# Side-chain swaps in a minibinder against glutaredoxin

Target, a eukaryotic glutaredoxin: MAMTKAKDLISSSPVVIFSKTYCPYCTSVKKLLSDLRAAYKAVELDTESDGAEIQAALAQLTGQRTVPNVFIGGKHIGGCDDTMALNKSGKLVPLLTEAGAIAATTASASS

Starting binder: SLHHLSRRERRRELDRRYKEAFLEAAREHPDIAFRIWFALQEDEIRAMERDEDLSPDEVRRRMRRIVRRVAQ

Predicted starting complex, target first:
């Protein structure tokens, strides 16, 4: 039940962040995505009645027990450090664009 | 005791106790709150896996040990 719900949530949005409302690293990831104008869905596990069970299911699916736990286009990205590393290497925006979380084009692409 | 509750209800209550302890510790030690967060998550996960019956005071004592360890 929690395993099925975790899988459904992962595929429910172009970006899904499994989060807790009081988590400082979760806030950092949300800020990065907002700065990039990326749409995301945050699942606040501390407000979900089955949040602990969902978190355990994510650990079985991904090997990651902690929040933030980030998925883009249904693919497991990792935590805050992993997301920041993708951004620093220039790989995050293309992933977000491919998933449909941000607009594919602007009026001008010149720097 | 919490053993009269379902496992889901016990985990939810334990998460709430860890949340309160974290917020208190982070307010007192804002400069290391990120490091406290990492240590806390592992401790909470182990407590839930073991289905431990920890009072709020017991969680706060564990939090104080985490703060001391992280501050070194």

All structures here are computed models, and the binding outcomes are predicted from them rather than measured.

## Mutant 1

The predicted effect of R11K+F22I+E44I on affinity is detrimental. In the starting binder, R11 and E44 form salt bridges with target E53 and K20, respectively, while F22 rests against target Y22 and P24. The mutant cannot be placed reliably, and no single swap can be blamed. The starting design remains the current lead.

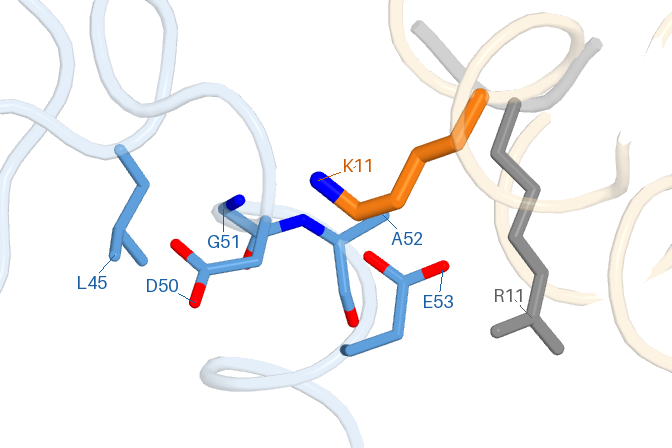
R11K overlaid on the earlier pose, with the old side chain gray, the new one orange, and target residues, including A52 and E53, blue. In every panel, a dashed line is a polar contact in that particular model; the discussion ignores those that don't recur across predictions.

## Mutant 2

Adding W37L to the binder should make binding weaker. The tryptophan lies across target Y22, C23, P24 and Y25. Leucine is also hydrophobic but probably covers less of this patch, and the model finds no convincing arrangement for it.

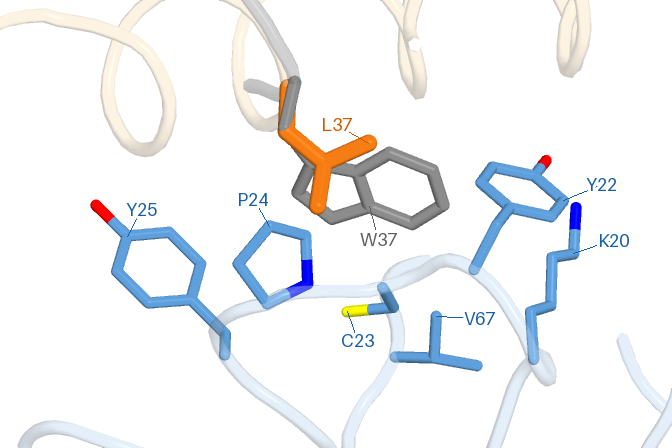
W37L beside target Y22, C23, P24 and Y25.

## Mutant 3

K19E is predicted to disfavor binding. Binder K19 leans on target Y22, whereas the mutant's placement is uncertain. Reversing the charge near target D46 could introduce repulsion.

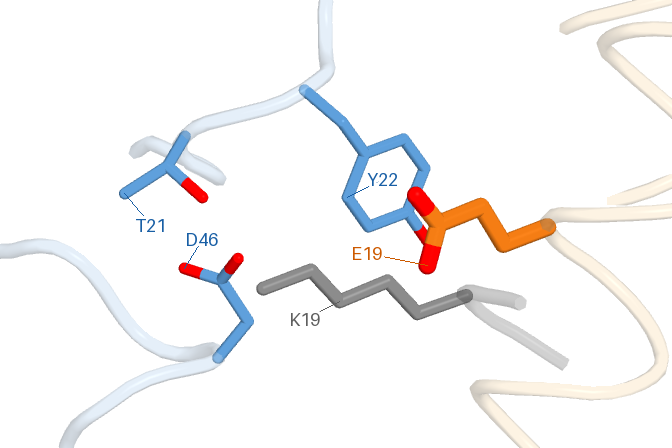
K19E with target T21, Y22 and D46.

## Mutant 4

The A33E mutant's engagement with the target likely intensifies greatly. Alanine makes no steady contact, but the longer glutamate reaches target P24, perhaps laying its methylene groups against the proline ring. Meanwhile, binder F38 loses contact with target Y25. These modest changes do not fully explain so large a gain. This mutant becomes the current lead.

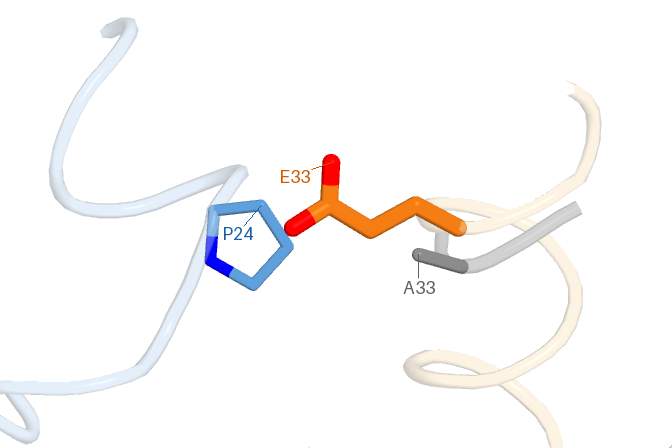
A33E beside target P24.

## Mutant 5

For R12Y, the predicted verdict is strongly unfavorable. Binder R12 sits against target S49, while tyrosine only grazes target D46. A flexible, positive side chain plausibly suits this acidic loop better than a neutral ring.

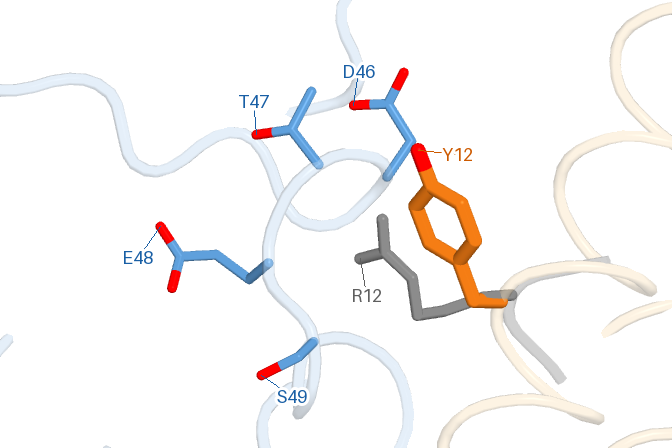
R12Y with target D46, E48 and S49.

## Mutant 6

F22V+W37G+E49R sharply weakens predicted affinity, leaving no dependable pose. The swaps remove aromatic rings that cover target Y22 and P24, and replace the salt-bridge partner of target R65 with a like charge. Any of these could contribute.

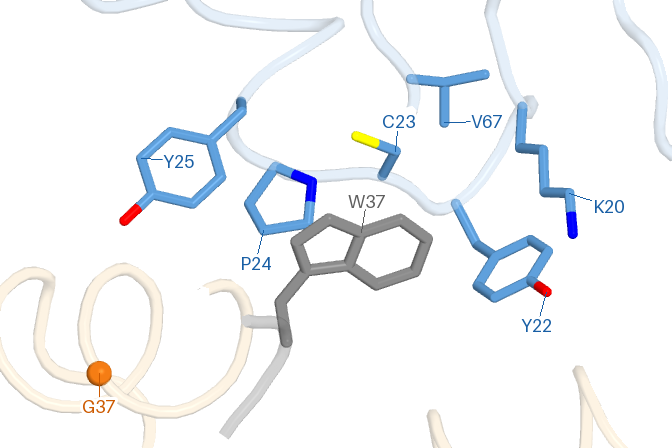
W37G overlaid on the earlier pose, near target Y22, P24, Y25 and V67.

## Mutant 7

The expected effect of W37S on affinity is detrimental. In the current lead, W37 spans target Y22 through Y25 and also reaches target V67. Serine contacts only target P24, so lost nonpolar coverage is the likely cost.

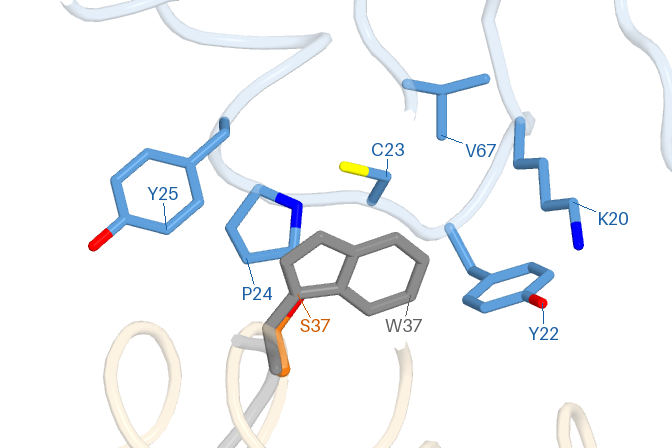
W37S with target Y22, P24, Y25 and V67.

## Mutant 8

Introducing F22A should make binding much weaker. Phenylalanine touches both Y22 and P24 on the target, and alanine keeps only Y22. Aromatic rings fit well against proline, which may explain why losing this one matters so much.

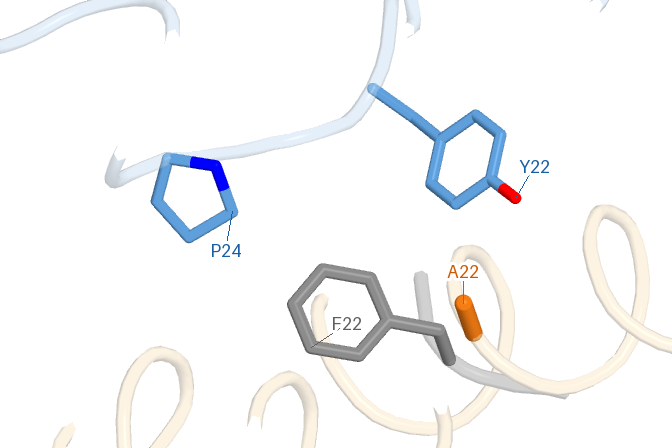
F22A beside target Y22 and P24.

## Mutant 9

R11D+R12A+W37S is predicted to disfavor binding strongly, and no clear binding mode emerges. The binder trades its salt bridge to target E53 for a like charge and loses the arginine that meets target S49. Since W37S alone costs less, one or both arginine swaps probably add to the damage.

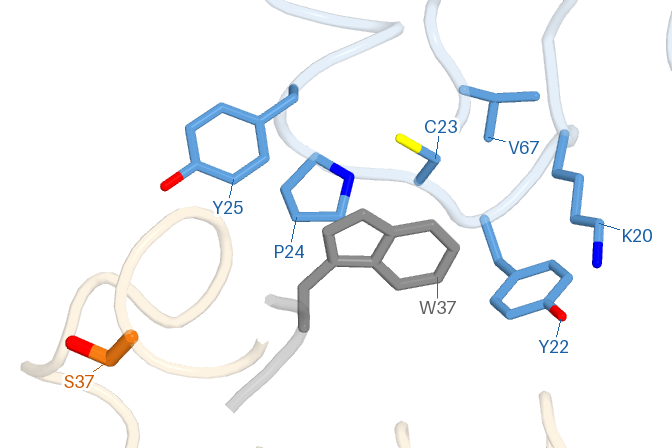
W37S superimposed on the earlier pose, with target Y22, P24 and Y25.

## Mutant 10

With R11D+F22Y+W37Y, engagement likely fades steeply. The partner of target E53 again turns acidic, and both binder rings facing target P24 become tyrosines. Their hydroxyls may be awkward to bury, but this combined mutant has no trustworthy pose and cannot show whether tyrosine alone is tolerated.

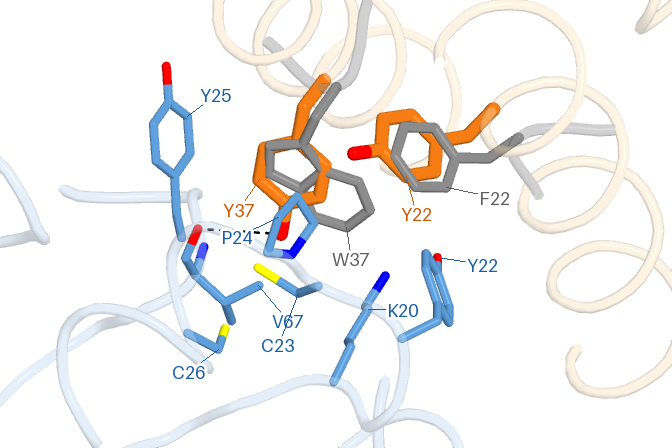
W37Y and F22Y with target Y22, P24 and Y25.

## Mutant 11

Looking at R12E+F34M+Q41N, the computed verdict is very unfavorable. In the current lead, R12 meets target S49, F34 covers target P24 and Y25, and Q41 touches target T66 while hydrogen-bonding to the backbone of target V67. The shorter asparagine might miss that bond, but the complex is too uncertain to tell.

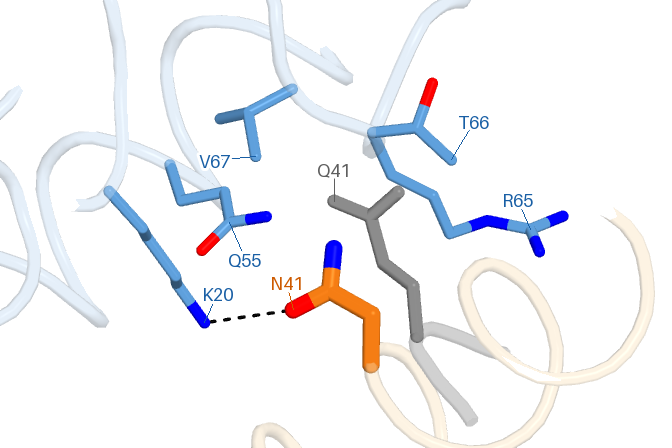
Q41N near target R65, T66 and V67.

## Mutant 12

W37S+F38R+M48R greatly improves predicted affinity. Binder S37 again touches only target P24. However, R38 lies against target Y25 and forms a salt bridge with target D81, where F38 had no steady contact. Binder F34 also gains a backbone hydrogen bond to target Y25. Whereas M48 merely brushes target A52, R48 hydrogen-bonds to target Q55, though it sits near the like-charged target K20.

Because W37S alone is unfavorable, the gain presumably comes from one or both arginines. The smaller serine might make room for them, but that is untested. All three swaps join A33E in the current lead.

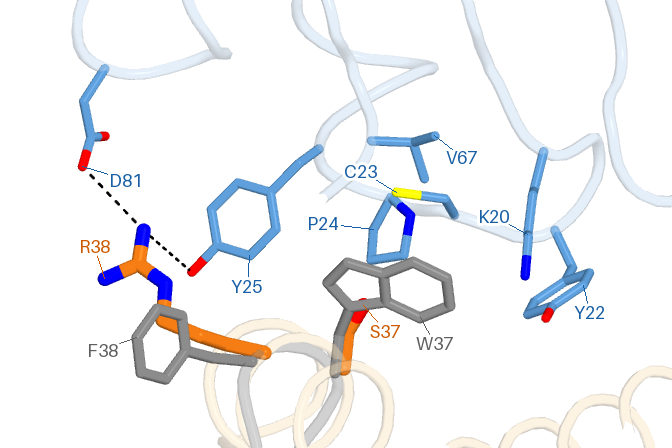
W37S and F38R with target P24, Y25 and D81.

## Mutant 13

The modeled effect of I45N on affinity is severely detrimental. Isoleucine nestles against target R65 and T66. Asparagine keeps the R65 contact and hydrogen-bonds to its backbone, but loses T66. The new bond apparently fails to repay the lost packing and the cost of stripping water from an amide.

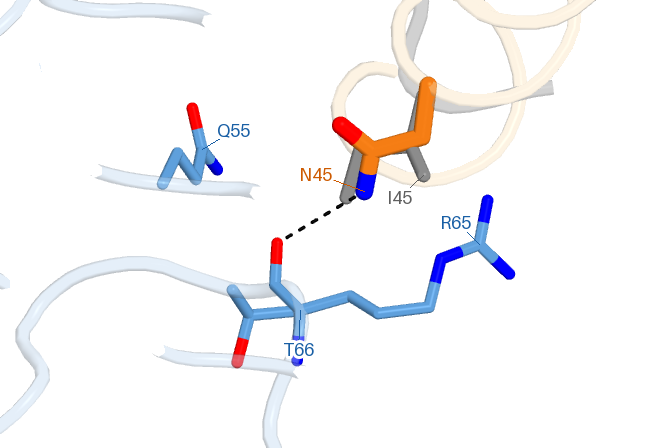
I45N beside target R65 and T66.

## Mutant 14

Adding K19P+E33A+R38E should make binding far weaker. The swaps replace the binder side chains that meet target Y22, P24 and Y25, and no credible pose remains. Proline may distort the binder's first helix, while E38 could repel target D81.

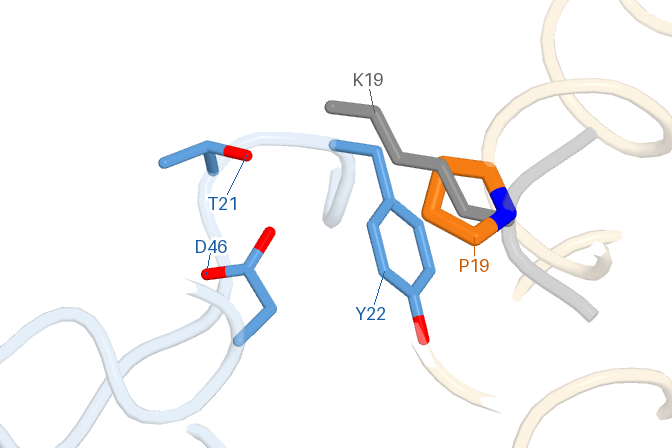
K19P with target T21, Y22 and D46.

## Mutant 15

L23M+E33R+E49W is expected to disfavor binding heavily. Binder L23 only skims target Y22, but E33 contacts target P24 and E49 pairs with target R65. Tryptophan cannot keep that salt bridge, making it one plausible cause, although the mutant's position is unresolved.

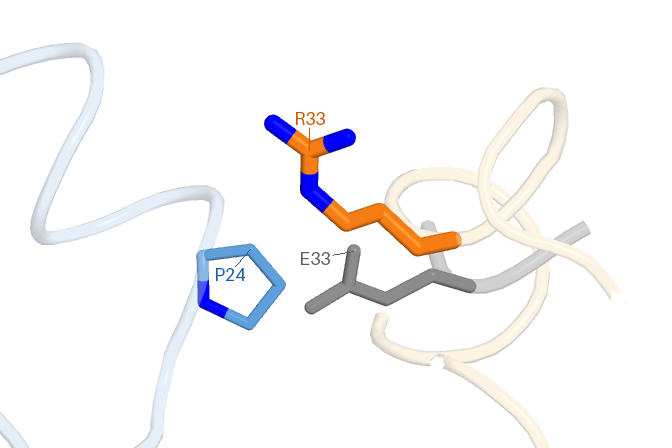
E33R beside target P24.

## Mutant 16

The K19R+E33A+R38E mutant's engagement likely fades. Binder R19 preserves contact with target Y22, but A33 and E38 scarcely reach target P24 and Y25, respectively. The salt bridge to target D81 disappears, as does binder F34's hydrogen bond to target Y25. Mutant 14 differs only at position 19 and fares worse, suggesting that proline carries its own penalty.

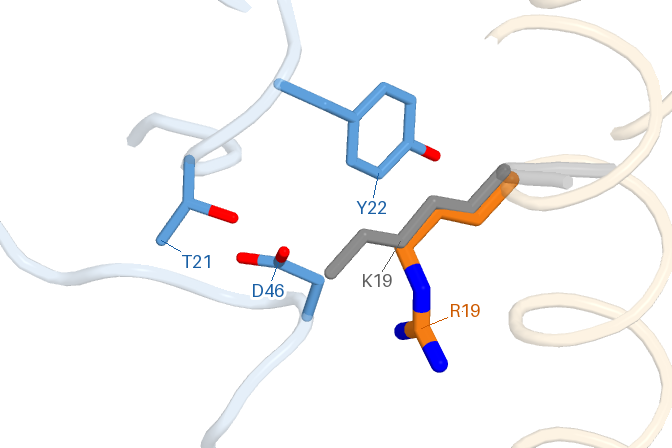
K19R with target T21, Y22 and D46.

## What this target wants

The best design is mutant 12, which carries A33E+W37S+F38R+M48R and is predicted to bind far better than the start, with a confidently modeled interface.

Final sequence: SLHHLSRRERRRELDRRYKEAFLEAAREHPDIEFRISRALQEDEIRARERDEDLSPDEVRRRMRRIVRRVAQ

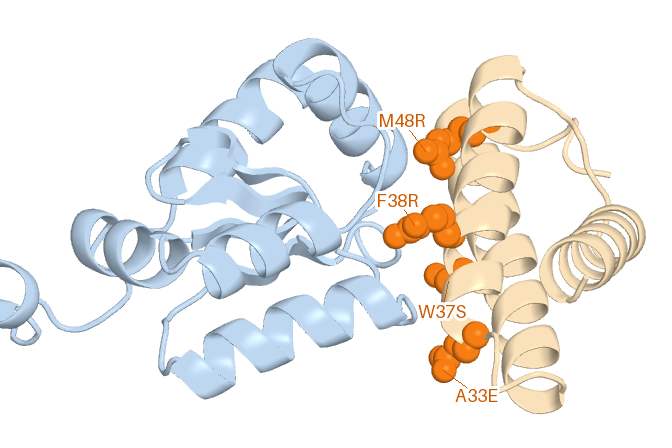
The final complex, with the target pale blue, the binder pale orange, and side chains that differ from the start as orange spheres.

The predictions favor covering the target's Y22, P24 and Y25 patch with aromatic F22 and F34, flanked by long side chains at K19 and E33. They also favor hydrophobic I45 against target R65 and T66, and R12 beside target S49. Single swaps support all of these except F34.

Around this core, the favored binder matches charges: R11 with target E53, D15 and E44 with target K20, R38 with target D81, and E49 with target R65. Binder Q41 and R48 add hydrogen bonds. These assignments rest on modeled contacts and combined swaps, so they are less certain.

The predictions argue against shrinking binder F22, putting tyrosine at 12, placing glutamate or proline at 19, trading I45 for asparagine, or reversing salt-bridge charges. Shrinking W37 is favored only in the mutant that also carries R38 and R48.